# Fitting a minibinder to a thioredoxin family protein

We begin with an 83-residue minibinder that lays its β-sheet against a thioredoxin family protein from Oceanispirochaeta.

Our target: MIKLTELNDNESLKAMEHGDFSEEILNSAPYVIVIMTQSWCPDWIAQRSVLATMTGRDDLKVYYLEYDKKEYRSDFTYFKETNFSNSLIPYLRYYKNGKFEIDNNFGSRRRINNWLKA

Our starting design: EEEEELEELLKEAEEIIEKAKEEAKKKGKKIKSISVKLDTEDNVHDAIVRLELENGSYVFAFEDEGGNILYVEENGEITPINQ

Co-folded model of the target and the binder:
């Protein structure tokens, strides 16, 4: 299964301060996906289900943040909507070797695998 | 050719829906609504079925890497449902 790692608060705060996720997060694997979402969202539950059924890989790390549960939820919402220009959830950002490549609001199995083989 | 692939995707989605409904019935779950999310851009053809249950919870059904149809509950329980 593809395992999910919760983004810690320090990293979320650094992202808001600097305008994107830190090199520590983005360089933690050759392929990184960061998922920004809220815990109640049905599409986020679907997204977790898809990832749970996919074969894990050592070259991929997937981080998530359920920002509805955080004291900084309003600030993070503003950051996501202004810096990333995306008001929907879940919101996925895909990075290769520390560089942003694509984003979307749902990563189907075949969508993710298509990105990984490119 | 993409029209043929879309027709095949829709047929796959219909099969997933029917098998998910059968599994929900076996588990004693009452379905409030059914929806399908299709991903058809850039030669990616994928479908995910969502069952909204009357108790307010969700079930998701979709095809895995091996071609099995999976029934996935919110608690993470996965049931293969294609024979």

On one side, the binder's Tyr58, Phe60 and Phe62 cover a helical stretch of the target, from Pro42 to Thr53. On the other, the binder's Asp39, Asp42, Val44 and Asp46 gather around target Ser108 and a run of arginines, Arg109, Arg110 and Arg111.

Every structure and outcome here is computed rather than measured. Each candidate is built on the best design so far, the baseline, and compared with it. Changes always refer to the binder.

## Candidate 1

Glu18→Arg + Glu41→Gly + Asn43→Gly + Ile48→Leu renders the binder more potent in its predicted binding. Leu48 keeps isoleucine's contact with target Phe106 and also reaches target Ala46, perhaps because it branches farther from the backbone. Gly41 retains a backbone hydrogen bond to target Arg111, and binder Thr40 gains one, while positions 18 and 43 make no lasting contact. We cannot credit any single change, and all four enter the baseline.

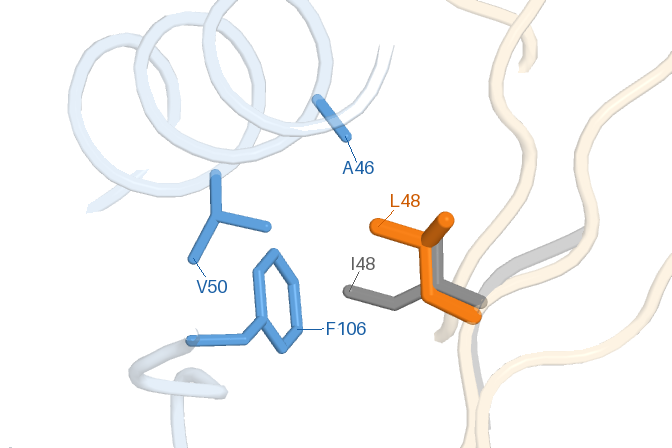
Ile48→Leu, with the old side chain gray, the new one orange, and target Ala46, Val50 and Phe106 blue. Here and below, any dashes link polar atoms that lie close in one sampled model; the text counts only contacts that most of the models share.

## Candidate 2

Applied to this baseline, Lys37→Phe + His45→Phe + Glu63→Thr + Glu73→Asp is predicted to benefit binding. Thr63 trades a salt bridge with target Arg110 for a side-chain hydrogen bond to target Arg109. Phe37 gives up lysine's contacts with target Asp43 and Phe106, but binder Arg50 takes over the pairing with that aspartate. Phe45 keeps its backbone bond to target Arg110, and position 73 still has no steady partner. The gain belongs to the set, which we carry forward.

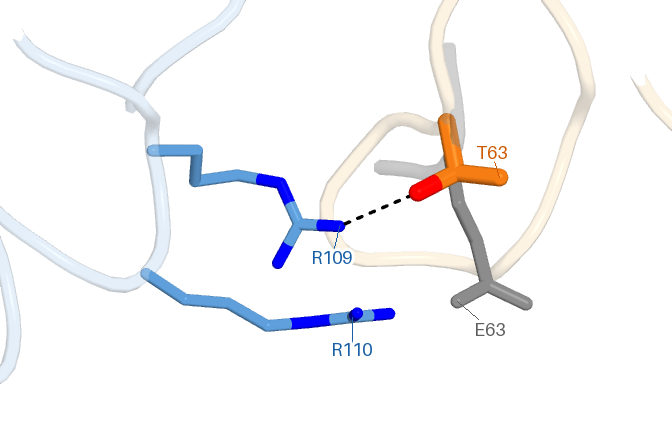
Glu63→Thr beside target Arg109 and Arg110.

## Candidate 3

With Leu9→Arg + Asp42→Glu + Phe60→Gln + Ile78→Val, the binder is expected to bind far less tightly. Gln60 replaces aromatic packing against target Pro42 and Ala46 with a hydrogen bond to the proline's backbone. Arg9 brings positive charge near target Arg110, and Val78 no longer reaches target Thr53, although Glu42 preserves its salt bridge. Lost packing and repulsion plausibly both contribute, and we keep the baseline.

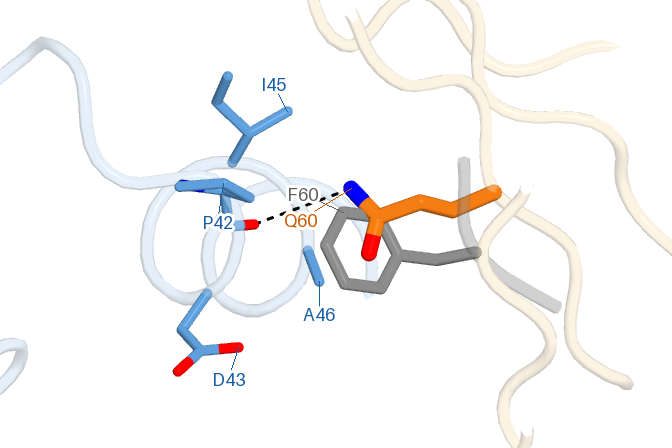
Phe60→Gln beside target Pro42, Asp43, Ile45 and Ala46.

## Candidate 4

For Val44→Asn + Asp46→Gln + Asp64→Arg + Ile78→Leu, predicted binding is much lower. No reliable complex emerges, so we must reason from the baseline. There, Asp46 pairs with target Arg110 and Asp64 bonds through its backbone to target Arg109. Removing both acids and adding an arginine probably suits this positive patch poorly.

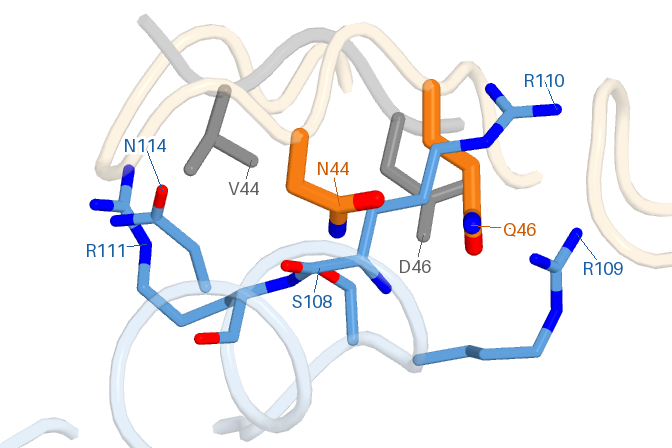
Val44→Asn + Asp46→Gln, laid onto the baseline pose, near target Ser108 through Arg111.

## Candidate 5

Next comes Val44→Gln + Asp46→His + Arg50→Tyr + Asp64→Gln, and the computed effect is strongly unfavorable. The binder cannot be placed with confidence. The changes remove the charges that link Asp46 to target Arg110 and Arg50 to target Asp43, which may loosen both sides of the interface at once.

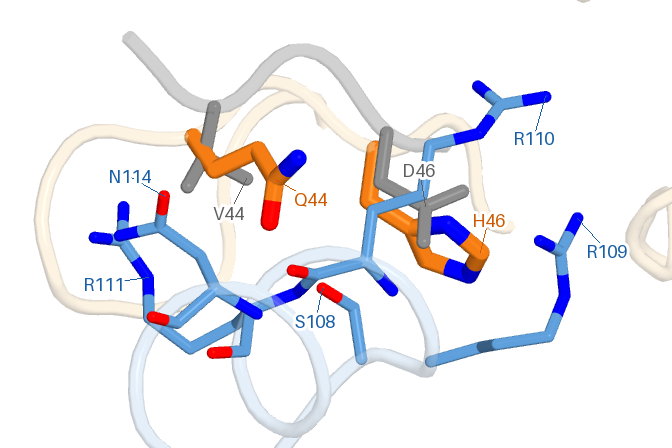
Asp46→His + Val44→Gln, laid onto the baseline pose, near target Ser108, Arg110 and Asn114.

## Candidate 6

Glu5→Lys + Gly41→Glu + Phe45→Tyr + Asp46→Glu is predicted to render the binder far less potent. Glu46 keeps aspartate's hydrogen bonds but loses the salt bridge to target Arg110, while binder Asp39 loses its hold on target Ser108 and its packing against target Arg111. Positions 41 and 45 keep their backbone bonds, and position 5 stays unengaged. Glutamate's extra carbon may disturb a closely fitted network.

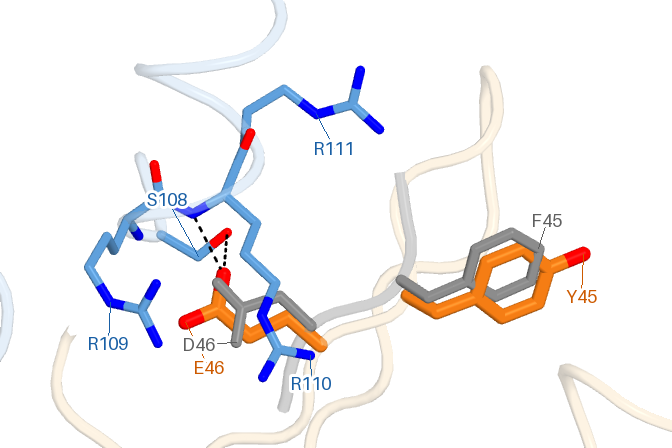
Asp46→Glu + Phe45→Tyr beside target Ser108 through Arg111.

## Candidate 7

Applied to the baseline, Glu12→Ser + Val44→Ile + Glu65→Val + Ile78→Lys is predicted to be highly detrimental. We have no trustworthy view of the new contacts. In the baseline, Glu12 pairs with target Arg110, Glu65 hydrogen-bonds to target Thr55, and Ile78 rests on target Ser49 and Thr53. Neutral serine, nonpolar valine and charged lysine seem poorly matched to those respective jobs.

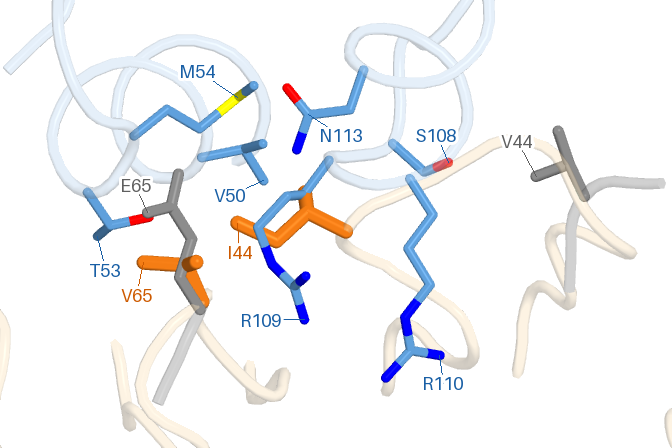
Val44→Ile + Glu65→Val, laid onto the baseline pose, with target Thr53, Met54, Arg109 and Arg110.

## Candidate 8

With Glu12→Tyr + Asp39→Gln + Asp42→Asn + Ile78→Tyr, we expect much weaker binding. The baseline's Glu12 forms a salt bridge with target Arg110, as its Asp39 and Asp42 do with target Arg111. All become neutral here, which could explain why the prediction finds no convincing placement.

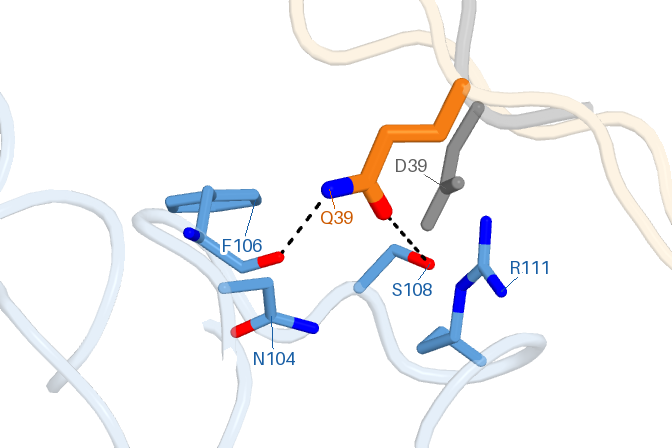
Asp39→Gln beside target Asn104, Phe106, Ser108 and Arg111.

## Candidate 9

For Val44→Gln + Phe45→Gln + Tyr58→Glu + Gly76→Tyr, modelled binding falls sharply. The docking becomes uncertain. Val44 ordinarily nestles against target Arg110, Arg111 and Asn114, and Tyr58 covers target Pro42. More polar replacements may weaken that packing, while tyrosine adds bulk where Gly76 only grazes the target.

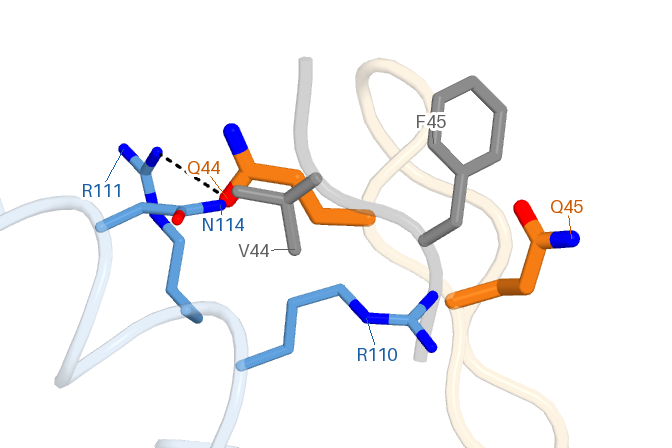
Val44→Gln + Phe45→Gln beside target Arg110, Arg111 and Asn114.

## Candidate 10

Now take Glu12→Ala + Asp39→Thr + Leu48→Tyr + Phe60→Leu, whose predicted effect is very unfavorable. Without a dependable structure, we can only infer why. Acids facing the target's arginines disappear, and Leu48 and Phe60, which both touch target Ala46, change shape together. Moving the aromatic ring from one position to the other need not preserve the fit.

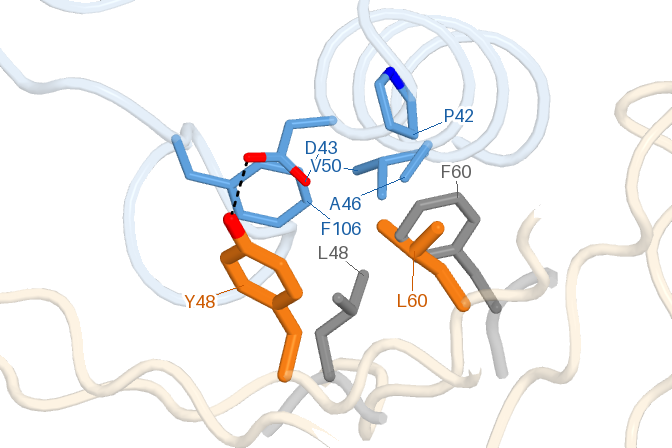
Phe60→Leu + Leu48→Tyr beside target Pro42, Ala46 and Phe106.

## Candidate 11

Val44→Glu + Phe45→Gln + Thr63→Glu + Glu65→Asp leaves the binder much less potent in the prediction. Its position on the target is unresolved, so extra negative charge is not automatically welcome near arginines. Glu63 merely restores the starting residue. Likelier trouble lies in putting a charge at Val44's packing site, or shortening the side chain that reaches target Thr55.

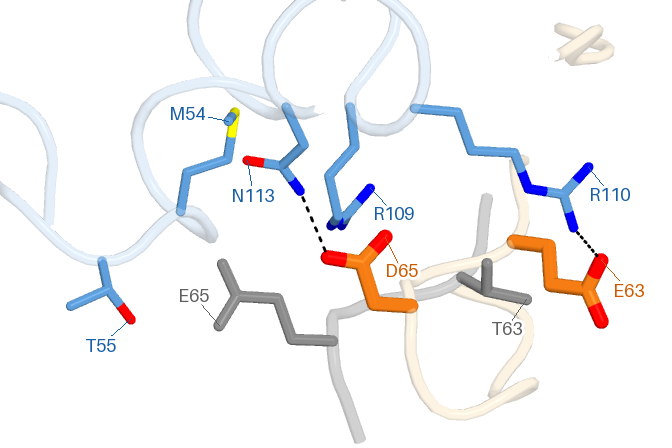
Glu65→Asp + Thr63→Glu beside target Thr55, Arg109 and Arg110.

## Candidate 12

In this binder, Asp39→Tyr + Gly41→Glu + Val44→Ile + Asp46→Trp is predicted to harm binding severely. Asp39 and Asp46 both hydrogen-bond to target Ser108 and pair with the neighboring arginines. Large aromatic rings remove those charges and probably crowd the site, though the modelled complex is too uncertain to show it.

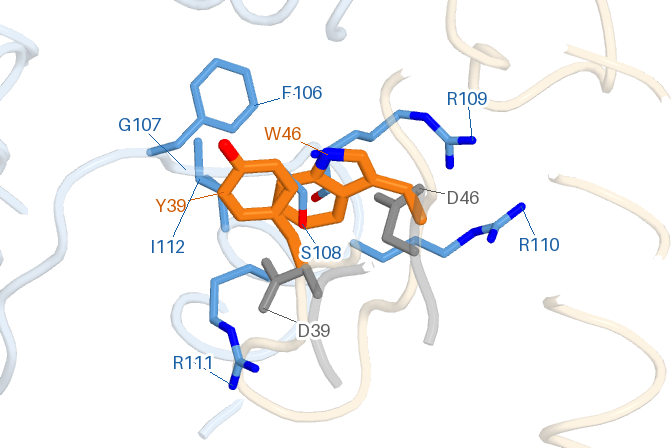
Asp46→Trp + Asp39→Tyr, laid onto the baseline pose, near target Phe106 through Ile112.

## Candidate 13

With Glu12→Met + Asp46→Pro + Arg50→Glu + Phe60→Leu, the binder is expected to hold far less tightly. No clear binding arrangement survives. Target Arg110 loses its acidic partners, and target Asp43 would face a like charge in place of binder Arg50. Proline, lacking a backbone amide hydrogen, may also disrupt the strand.

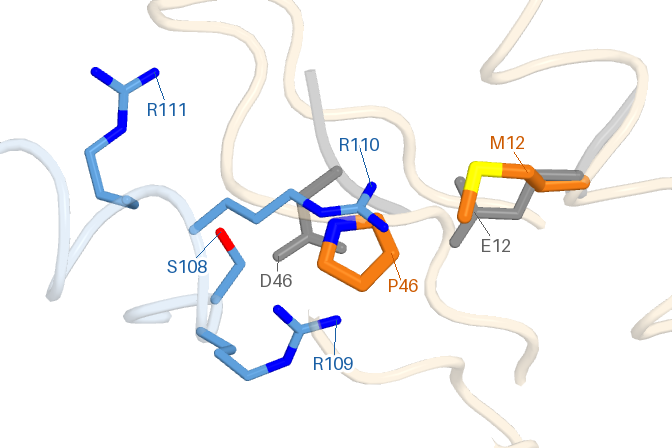
Asp46→Pro + Glu12→Met, laid onto the baseline pose, near target Ser108 through Arg111.

## Candidate 14

For Glu12→Gln + Val44→Ile + Phe45→Leu + Ile78→Val, computed binding is far lower. These look like mild substitutions, yet the binder no longer docks convincingly. Glu12, Val44 and Phe45 all meet target Arg110 in the baseline, so small disturbances might add up, but the contacts do not readily explain so large a loss.

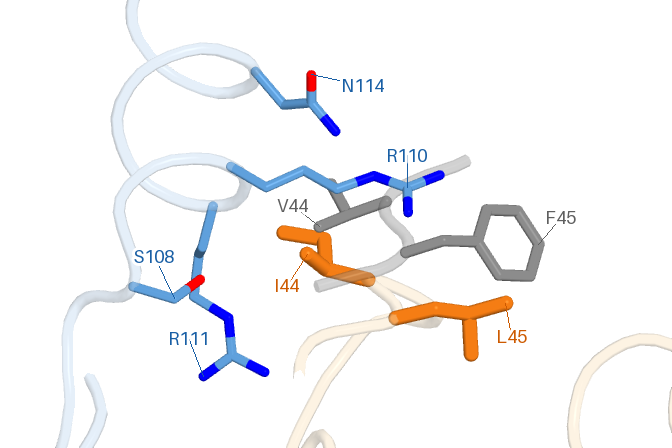
Val44→Ile + Phe45→Leu beside target Ser108, Arg110, Arg111 and Asn114.

## Candidate 15

We turn to Leu9→Tyr + Leu48→Lys + Phe60→Trp + Leu70→Tyr, and the modelled effect is strongly unfavorable. The new contacts cannot be read reliably. Lys48 would put a charge against the target's nonpolar Ala46 and Phe106, while larger residues at binder positions 60 and 70 may overfill the space along the target's helix.

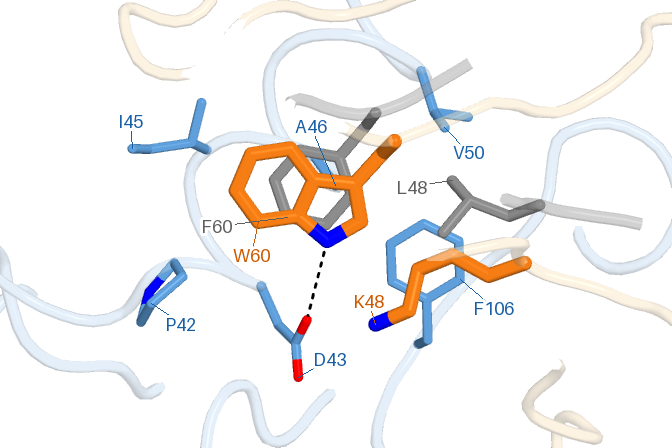
Phe60→Trp + Leu48→Lys beside target Pro42, Ala46, Val50 and Phe106.

## Candidate 16

Lys29→Glu + Phe45→Tyr + Leu48→Ile + Thr63→Tyr renders the predicted binding much weaker. Ile48 touches target Phe106 and Ser108 but misses target Ala46, as it does in the starting design. Tyr63 keeps the backbone bond to target Arg109 but loses threonine's side-chain bond. Tyr45 retains its backbone contact, and position 29 has no stable one. The pattern supports Leu48 and Thr63 without isolating either.

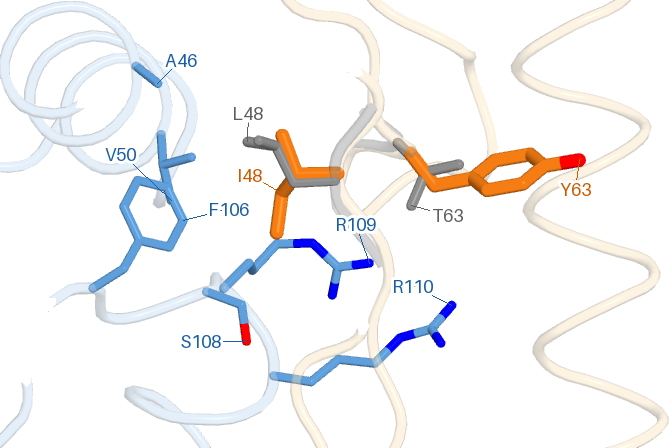
Leu48→Ile + Thr63→Tyr beside target Ala46, Phe106, Ser108 and Arg109.

## Candidate 17

Applied here, Glu12→Val + Asp46→Met + Thr63→Ile + Glu74→Asp is predicted to be very detrimental. We get no credible bound structure. Nonpolar side chains cannot reproduce the salt bridges from Glu12 and Asp46 to target Arg110, or the hydroxyl bond from Thr63 to target Arg109, and that is a likely cause.

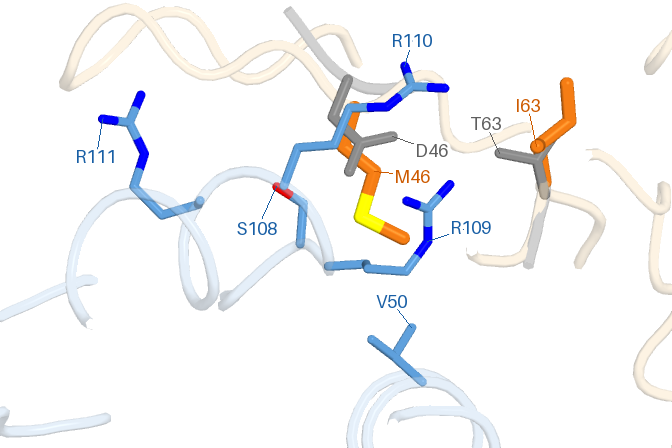
Asp46→Met + Thr63→Ile, laid onto the baseline pose, near target Ser108, Arg109 and Arg110.

## Candidate 18

With Asp39→Glu + Val44→Ala + Tyr58→His + Glu65→Lys, the binder is expected to bind much less tightly. Its placement is again in doubt. Ala44 and His58 offer less packing surface, Glu39 may overshoot target Ser108, and Lys65 reverses the charge beside target Thr55. Any of these could contribute.

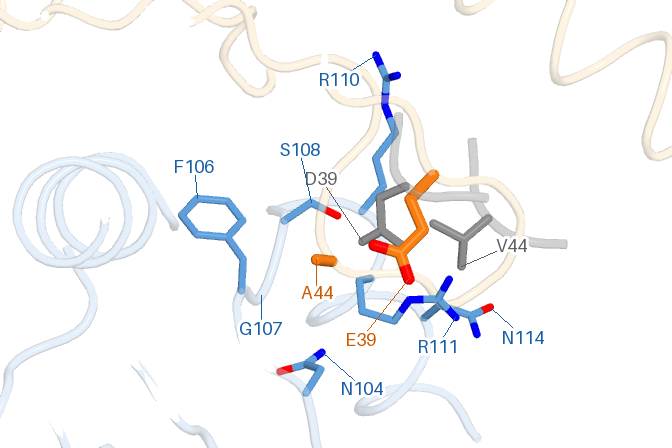
Val44→Ala + Asp39→Glu, laid onto the baseline pose, near target Ser108, Arg110, Arg111 and Asn114.

## What this target wants

The best design is candidate 2, which includes the changes of candidate 1 and is predicted to bind far better than the start.

Its sequence: EEEEELEELLKEAEEIIRKAKEEAKKKGKKIKSISVFLDTGDGVFDALVRLELENGSYVFAFTDEGGNILYVDENGEITPINQ

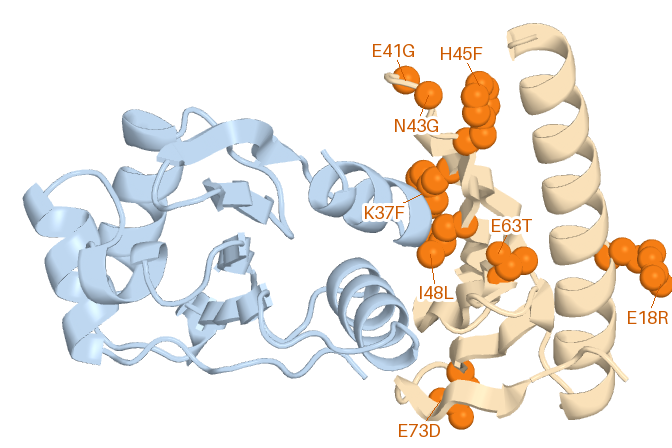
The final complex, with the target pale blue, the binder pale orange, and side chains that differ from the start as orange spheres.

Because changes always arrive in groups, our lessons about single positions are inferences. First, the predictions favor precisely placed acids around the target's Ser108 to Arg111. Short aspartates at binder positions 39 and 46 combine hydrogen bonds with salt bridges, supported by Glu12 and Asp42. The binder's compact Val44 supplies packing, its Thr63 a small hydroxyl, and its backbone further bonds to the arginines.

Second, they favor a well-fitted, largely hydrophobic face. Leu48 spans target Ala46 and Phe106, while the binder's aromatic Tyr58, Phe60 and Phe62 and aliphatic Leu70, Val72 and Ile78 line the target's helix. At the edges, binder Arg50 pairs with target Asp43, and binder Glu65 bonds to target Thr55.

The predictions disfavor combinations that neutralize or lengthen the central aspartates, replace Val44, bring positive charge toward the arginines, or put charge or extra bulk into the hydrophobic face. Even conservative swaps fare poorly together, so this target appears to want a particular length and shape of side chain as well as matching chemistry.